# Shaping a nanobody against a ChrR-like cupin

The target is a ChrR-like cupin domain-containing protein from Pseudomonadota: MFKTALKAISAAALIALSTAAFAGGDEDHMTQLKDIEWTQFGNTPLHLSVLWGDRETGPYGMYLKIPGGFHVVEHGHTNTYYAVTIQGQWEHTRAGKKEVLPVGSFVMQPGEEFHDDACVGPKDCILLVVQNGKGDVLLPQ

The starting binder is a 115-residue nanobody: QVQLQESGGGLVQAGGSLRLSCAASGSDVSLGQVTWYRQAPGKQREWVATMTRNGGLLYASSVEGRFTLSRDNAKNTVYLQMNSLKPEDTAVYYCNLYYGGGFYWGQGTQVTVSS

Backbone model:
Amino acid sequence: MFKTALKAISAAALIALSTAAFAGGDEDHMTQLKDIEWTQFGNTPLHLSVLWGDRETGPYGMYLKIPGGFHVVEHGHTNTYYAVTIQGQWEHTRAGKKEVLPVGSFVMQPGEEFHDDACVGPKDCILLVVQNGKGDVLLPQ
Amino acid sequence: QVQLQESGGGLVQAGGSLRLSCAASGSDVSLGQVTWYRQAPGKQREWVATMTRNGGLLYASSVEGRFTLSRDNAKNTVYLQMNSLKPEDTAVYYCNLYYGGGFYWGQGTQVTVSS
Repeated sequence: MFKTALKAISAAALIALSTAAFAGGDEDHMTQLKDIEWTQFGNTPLHLSVLWGDRETGPYGMYLKIPGGFHVVEHGHTNTYYAVTIQGQWEHTRAGKKEVLPVGSFVMQPGEEFHDDACVGPKDCILLVVQNGKGDVLLPQ
Repeated sequence: QVQLQESGGGLVQAGGSLRLSCAASGSDVSLGQVTWYRQAPGKQREWVATMTRNGGLLYASSVEGRFTLSRDNAKNTVYLQMNSLKPEDTAVYYCNLYYGGGFYWGQGTQVTVSS
């Protein structure tokens, strides 16, 4: 009787631990580029996918897609962003200087500085964008 | 100075067609980016379609397959051919040009699609 009761308690404890492990482990931390779910960015043909964090409230990372040949209006952001070209040829203009930034190129864009962006095309541009604060768009007056 | 003039709006029955024109002066539309927006009463302005400076054509999902951009360089004009029109396409349509580092707007043209 005593040995049988110990085995039953041990099996129930193992089942309970297995249930807790399932609840904690289901978040997807790996996503292939082809599986990215794109959301239209505001009133533009741009699309984005937030990879971590919450762009509306704090620090985040995202993929940003700029259609091939599309020119993004001059704009700025409250917070500095860090970006890497993942696909295409990103064209970035700040302080009157234009650079074409192929795959692997890195930019640190200071917050509150106006700049503009384009994708040279024909292939769409994809950027990894990281901000240490929430995202926004500032337009020149 | 760059100026834009939209035209071609009007009243049409559902399923009908219209062709909007965006004629520019003081610019060369083949060297700029031309975008169509629309705004229905009480709603935010909505992106419709863009012809990029490289001639790429981009469409909002709500109009893709029904609307077609084209350009006549001799007339310095971009067209929006709107087929299979629906009541939800009713709006003022605006042309926007990005050219020479600046954005320029037309006055808009009314499109009304009756059911």

The site centers on the target strand carrying G69, F70 and H71, with the loops around it. Binder residues Q33 (CDR1) and T50, T52 and L58 (CDR2) gather around target F70, while CDR3 meets target H71 and V73. Framework residues R45 and W47 make backbone hydrogen bonds to target N43. Numbering is sequential along each chain and follows no antibody scheme.

Every structure and binding outcome here is computed, not measured. Each round mutates the template, meaning the best design so far.

## CDR2 and the central strand

Round 1 makes R53->V + L58->I + Y98->H. Binder R53 and Y98 both hydrogen-bond to target H71, and L58 rests against target P45, P67 and F70. The binder with these mutations is predicted to underperform the template by a wide margin. No reliable pose emerges. Changing both partners of H71 may be responsible, though the mutations cannot be separated.

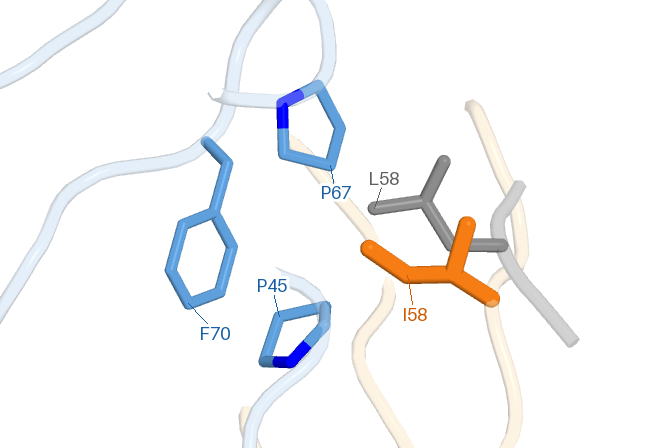
L58->I beside target P45, P67 and F70, with the old side chain gray, the new one orange and target residues blue. In every panel, a dashed line is a polar contact in that particular model; some don't hold up in repeat predictions, and the text doesn't count them.

Round 2 makes T52->V + N54->S + L58->I. Binder T52 lies on target G69 and F70, N54 hydrogen-bonds to the backbone of target V120, and L58 covers target P45, P67 and F70. The computed affinity declines sharply. The binder's placement is uncertain, so contacts cannot explain why such conservative changes cost so much.

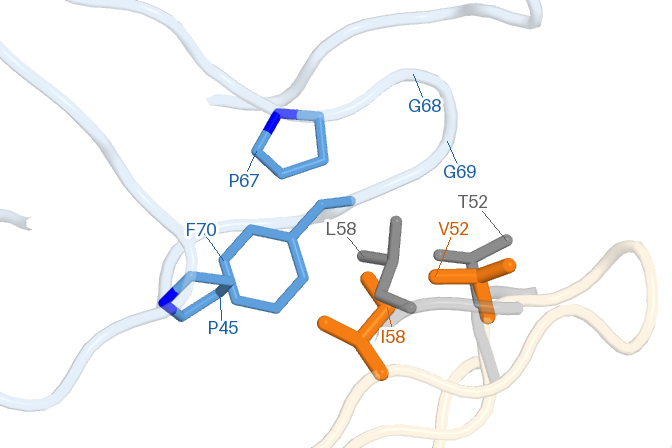
T52->V and L58->I with target P45 and P67 through F70.

Round 3 makes N54->I + G56->R. Binder N54 has its hydrogen bond to target V120, while G56 has no lasting contact. After these mutations, the binder is expected to hold the target far more tightly, and it becomes the template. I54 nestles against target G69 and P122, and R56 forms a salt bridge with target D124. Glycine and proline plausibly offer a good surface for a hydrophobic side chain, and arginine reaches a charge that glycine cannot. Either or both could supply the gain.

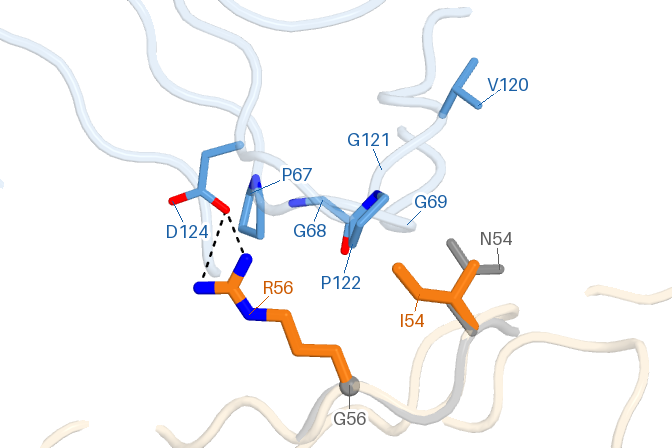
N54->I and G56->R near target G69, V120, P122 and D124, with the old binder laid onto the new pose.

## CDR3 and the far end of CDR2

Round 4 makes R56->K + Y98->F + F103->L. Binder R56 pairs with target D124. In CDR3, Y98 both packs against and hydrogen-bonds to target H71, and F103 touches target V73. In simulations, this variant is predicted to bind more favorably, and it becomes the template.

K56 keeps the salt bridge and adds contact with target G68. F98 gives up the hydrogen bond but covers target H71 and V73, while L103 only grazes V73. Binder Q33 also gains packing against target H71, and I54 against target G68. This broader packing may outweigh the lost bond.

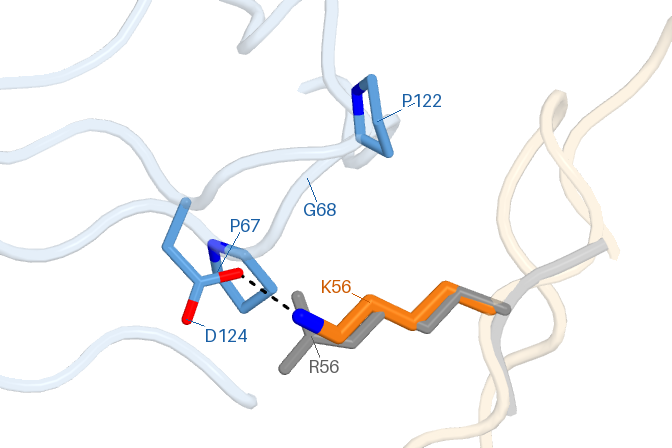
R56->K among target P67, G68, P122 and D124.

Round 5 makes L58->I + F98->Y. Binder L58 now sits on target P45 and P67, and F98 on target H71 and V73. The binder with this pair is predicted to underperform the template. I58 touches the same prolines, and Y98 regains the hydrogen bond to H71 but leaves V73 to binder L103. Binder K56 loses contact with target G68. Isoleucine branches closer to the backbone than leucine and may fit less well, but the contacts single out neither mutation.

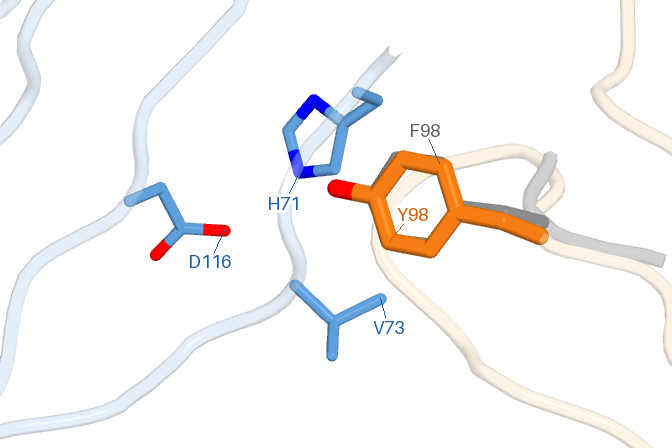
F98->Y beside target H71, V73 and D116.

## The surface around target G69 and F70

Round 6 makes T52->F + I54->G + L103->Q. Binder T52 lies on target G69 and F70 and here hydrogen-bonds to the G68 backbone. I54 contacts target G68, G69, G121 and P122, and L103 brushes target V73. The modelled affinity declines steeply, and no dependable pose is found. A phenyl ring may crowd the space threonine occupies, while glycine removes the side chain that packs at position 54.

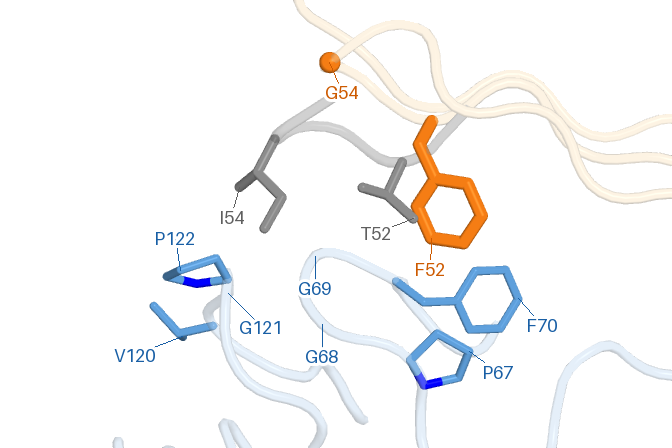
T52->F and I54->G with target P67 through F70 and V120 through P122.

Round 7 makes Q33->M + T50->I + T52->I. All three original residues touch target F70, and Q33 and T52 hydrogen-bond to the target backbone at H71 and G68, respectively. After these mutations, the binder is expected to hold on far more loosely than the template. Its position is unresolved. One possible reading is that even an aromatic patch needs polar partners where its backbone is exposed.

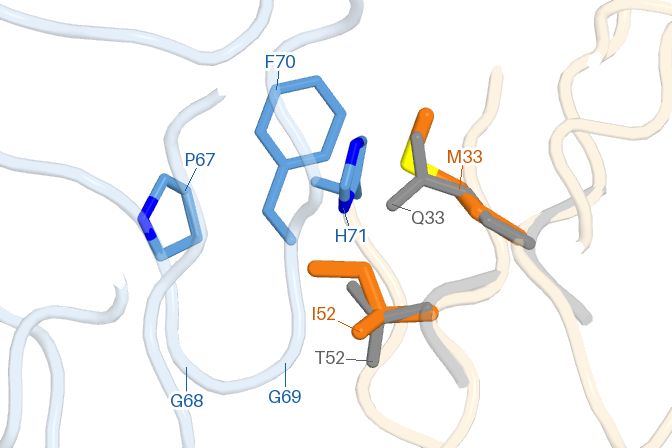
T52->I and Q33->M near target P67 through H71, with the variant laid onto the earlier design's pose.

Round 8 makes T50->P + I54->L + L103->I. Binder T50 meets target F70, I54 lies between target G69 and P122, and L103 skims target V73. In simulations, the variant is predicted to bind much less favorably and settles into no convincing pose. Proline lacks a backbone NH and could distort the strand entering CDR2, although the other mutations may contribute.

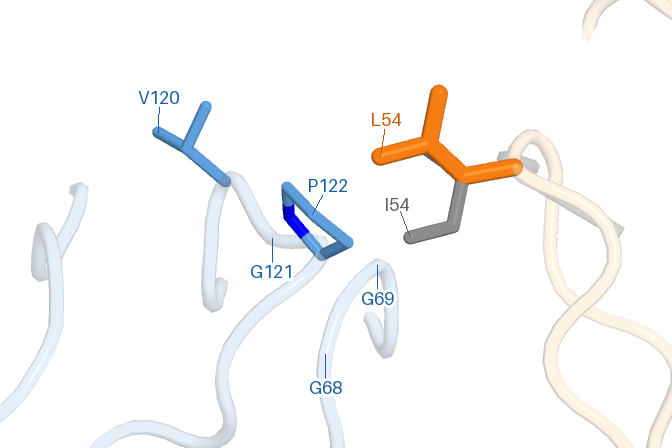
I54->L near target G68, G69 and V120 through P122, with the variant laid onto the earlier design's pose.

## The acidic residues and neighboring loops

Round 9 makes K56->R + F98->Y + G100->E. Binder K56 contacts target G68 and D124, F98 covers target H71 and V73, and G100 has no stable partner. The binder with these mutations is predicted to outbind the template, and it takes over that role.

R56 keeps the D124 salt bridge and leans on target P67. Y98 now hydrogen-bonds to H71 while packing against both H71 and V73. Binder L58 regains target F70, and I54 loses target G68. E100 makes no persistent contact, so its role is unexplained. F98->Y also appears in the unfavorable round 5, so its value may depend on its neighbors, or its companion mutations may decide both results.

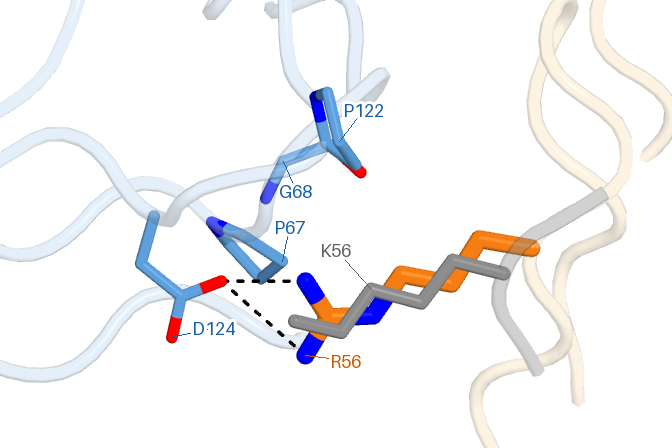
K56->R among target P67, G68, P122 and D124.

Round 10 makes T52->E + R56->L + Y98->T. Binder T52 rests on target G69 and F70, R56 on target P67 and D124, and Y98 on target H71 and V73. The computed affinity declines greatly, with no trustworthy pose. Leucine cannot form a salt bridge, threonine lacks tyrosine's reach, and glutamate may bury a charge. Any of these could matter.

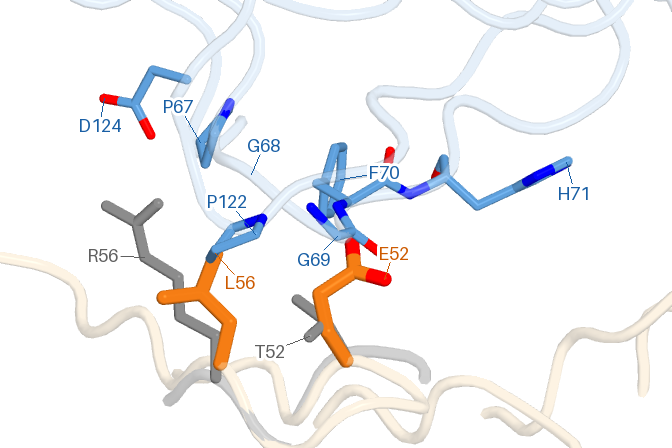
R56->L and T52->E near target P67, G69, F70 and D124, with the variant laid onto the earlier design's pose.

Round 11 makes R53->D + I54->Y. In this template, binder R53 forms a salt bridge with target E91, and I54 contacts target G69 and P122. After these mutations, the binder is expected to grip much more loosely. D53 loses the bridge and only brushes target G69 and H71. Y54 lies against target G69 and G121 and hydrogen-bonds to the G121 backbone, while binder R56 gains a bond to the target G68 backbone. These additions apparently fail to offset the charge reversal, the lost P122 contact, or both.

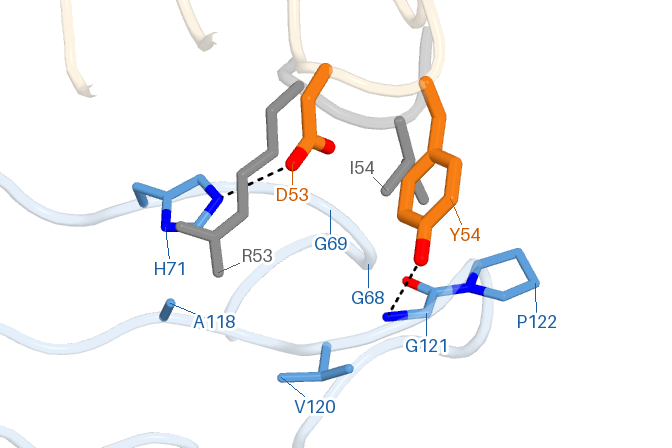
I54->Y and R53->D with target G69, H71, G121 and P122.

Round 12 makes I54->N + R56->G + E100->G, restoring three starting residues. Binder I54 touches target G69 and P122, R56 engages target P67 and D124, and E100 has no regular partner. In simulations, this variant is predicted to bind far less favorably. N54 recovers its bond to the target V120 backbone, and neither glycine makes lasting contact. This mirrors round 3 and supports the importance of positions 54 and 56 taken together.

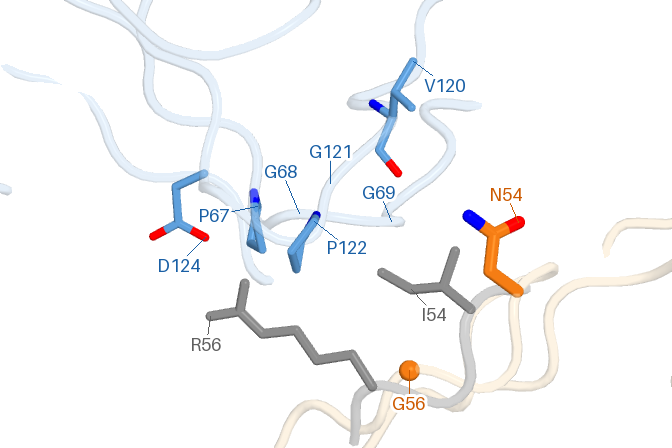
I54->N and R56->G near target P67, G69, V120, P122 and D124.

## Around target H71

Round 13 makes Q33->V + R56->L. Binder Q33 lies against target F70 and H71 and hydrogen-bonds to the H71 backbone, while R56 meets target P67 and D124. The binder with this pair is predicted to fall far short of the template. No clear pose results, but neither new side chain can make the old polar interaction, which is a plausible cause.

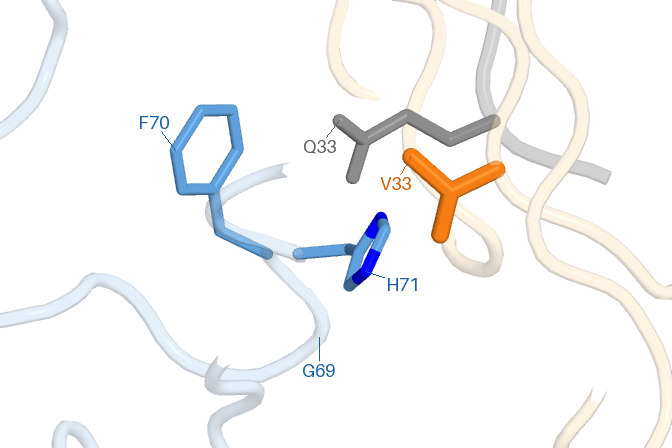
Q33->V beside target G69, F70 and H71.

Round 14 makes R53->K + L58->G + Y98->L. Binder R53 pairs with target E91, L58 covers target P45, P67 and F70, and Y98 engages target H71 and V73. The modelled affinity declines heavily, and the binding geometry is uncertain. Since lysine preserves the charge, losing the L58 side chain or the Y98 ring seems the likelier explanation.

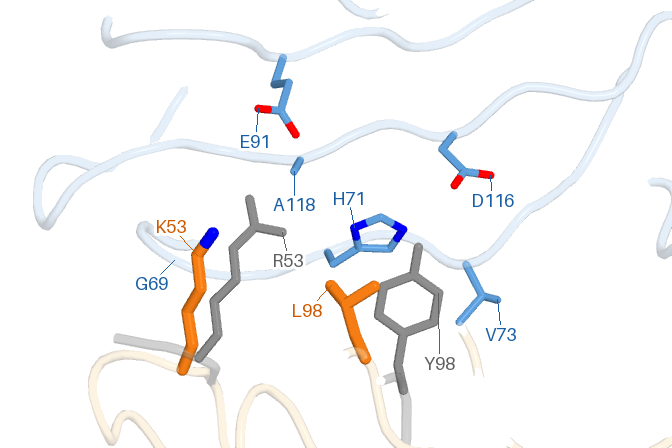
Y98->L and R53->K with target H71, V73 and E91.

Round 15 makes R53->L + Y98->Q, again changing the binder's partners for target E91 and for target H71 and V73. After these mutations, the binder is expected to hold on more loosely, though the drop is smaller than in round 14. L53 rests against H71, Q98 makes only glancing contact with target H71, V72 and V73, and binder L58 loses target F70. Leucine's new packing may partly compensate for the missing salt bridge and aromatic ring.

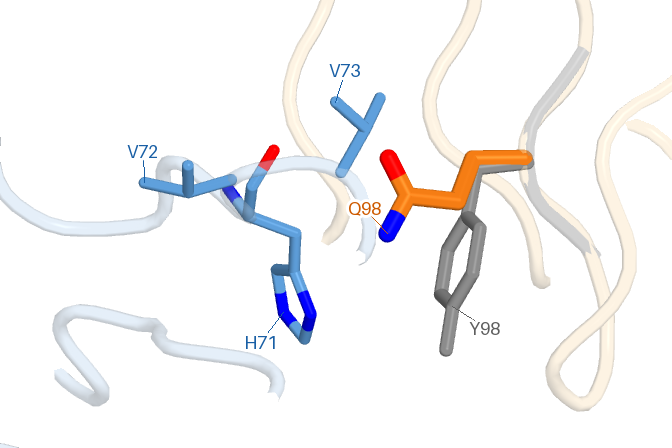
Y98->Q beside target H71, V72 and V73, with the old binder laid onto the new pose.

## The whole interface

The best design is the template from round 9, which differs from the start by N54->I + G56->R + G100->E + F103->L. It is predicted to bind far better than the starting nanobody, through a confidently modelled interface.

Its sequence is: QVQLQESGGGLVQAGGSLRLSCAASGSDVSLGQVTWYRQAPGKQREWVATMTRIGRLLYASSVEGRFTLSRDNAKNTVYLQMNSLKPEDTAVYYCNLYYEGGLYWGQGTQVTVSS

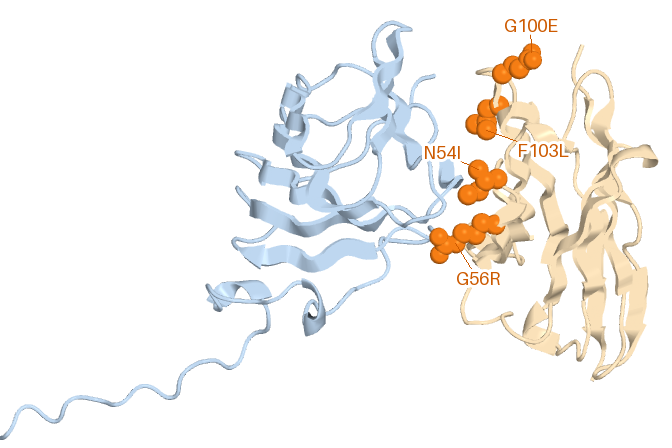
The final complex, with the target pale blue, the binder pale orange and side chains that differ from the start as orange spheres.

The predictions most clearly favor hydrophobic isoleucine at binder position 54, against target G69 and P122, together with arginine or lysine at 56, reaching target D124. They also favor an aromatic ring at 98 over target H71 and V73, leucine at 58 on target P45, P67 and F70, and arginine at 53 near target E91. Binder Q33, T50 and T52 remain around target F70, and the untested framework residues R45, E46 and W47 meet the loop at target N43. The separate contributions of binder E100 and L103 are unknown.

The predictions disfavor combinations that make binder position 33 nonpolar, replace the small polar threonines at 50 or 52, put an acid at 53, strip the positive charge from 56, or remove the ring at 98. Because every round changes several residues, these preferences are firmer for the combinations than for any single position.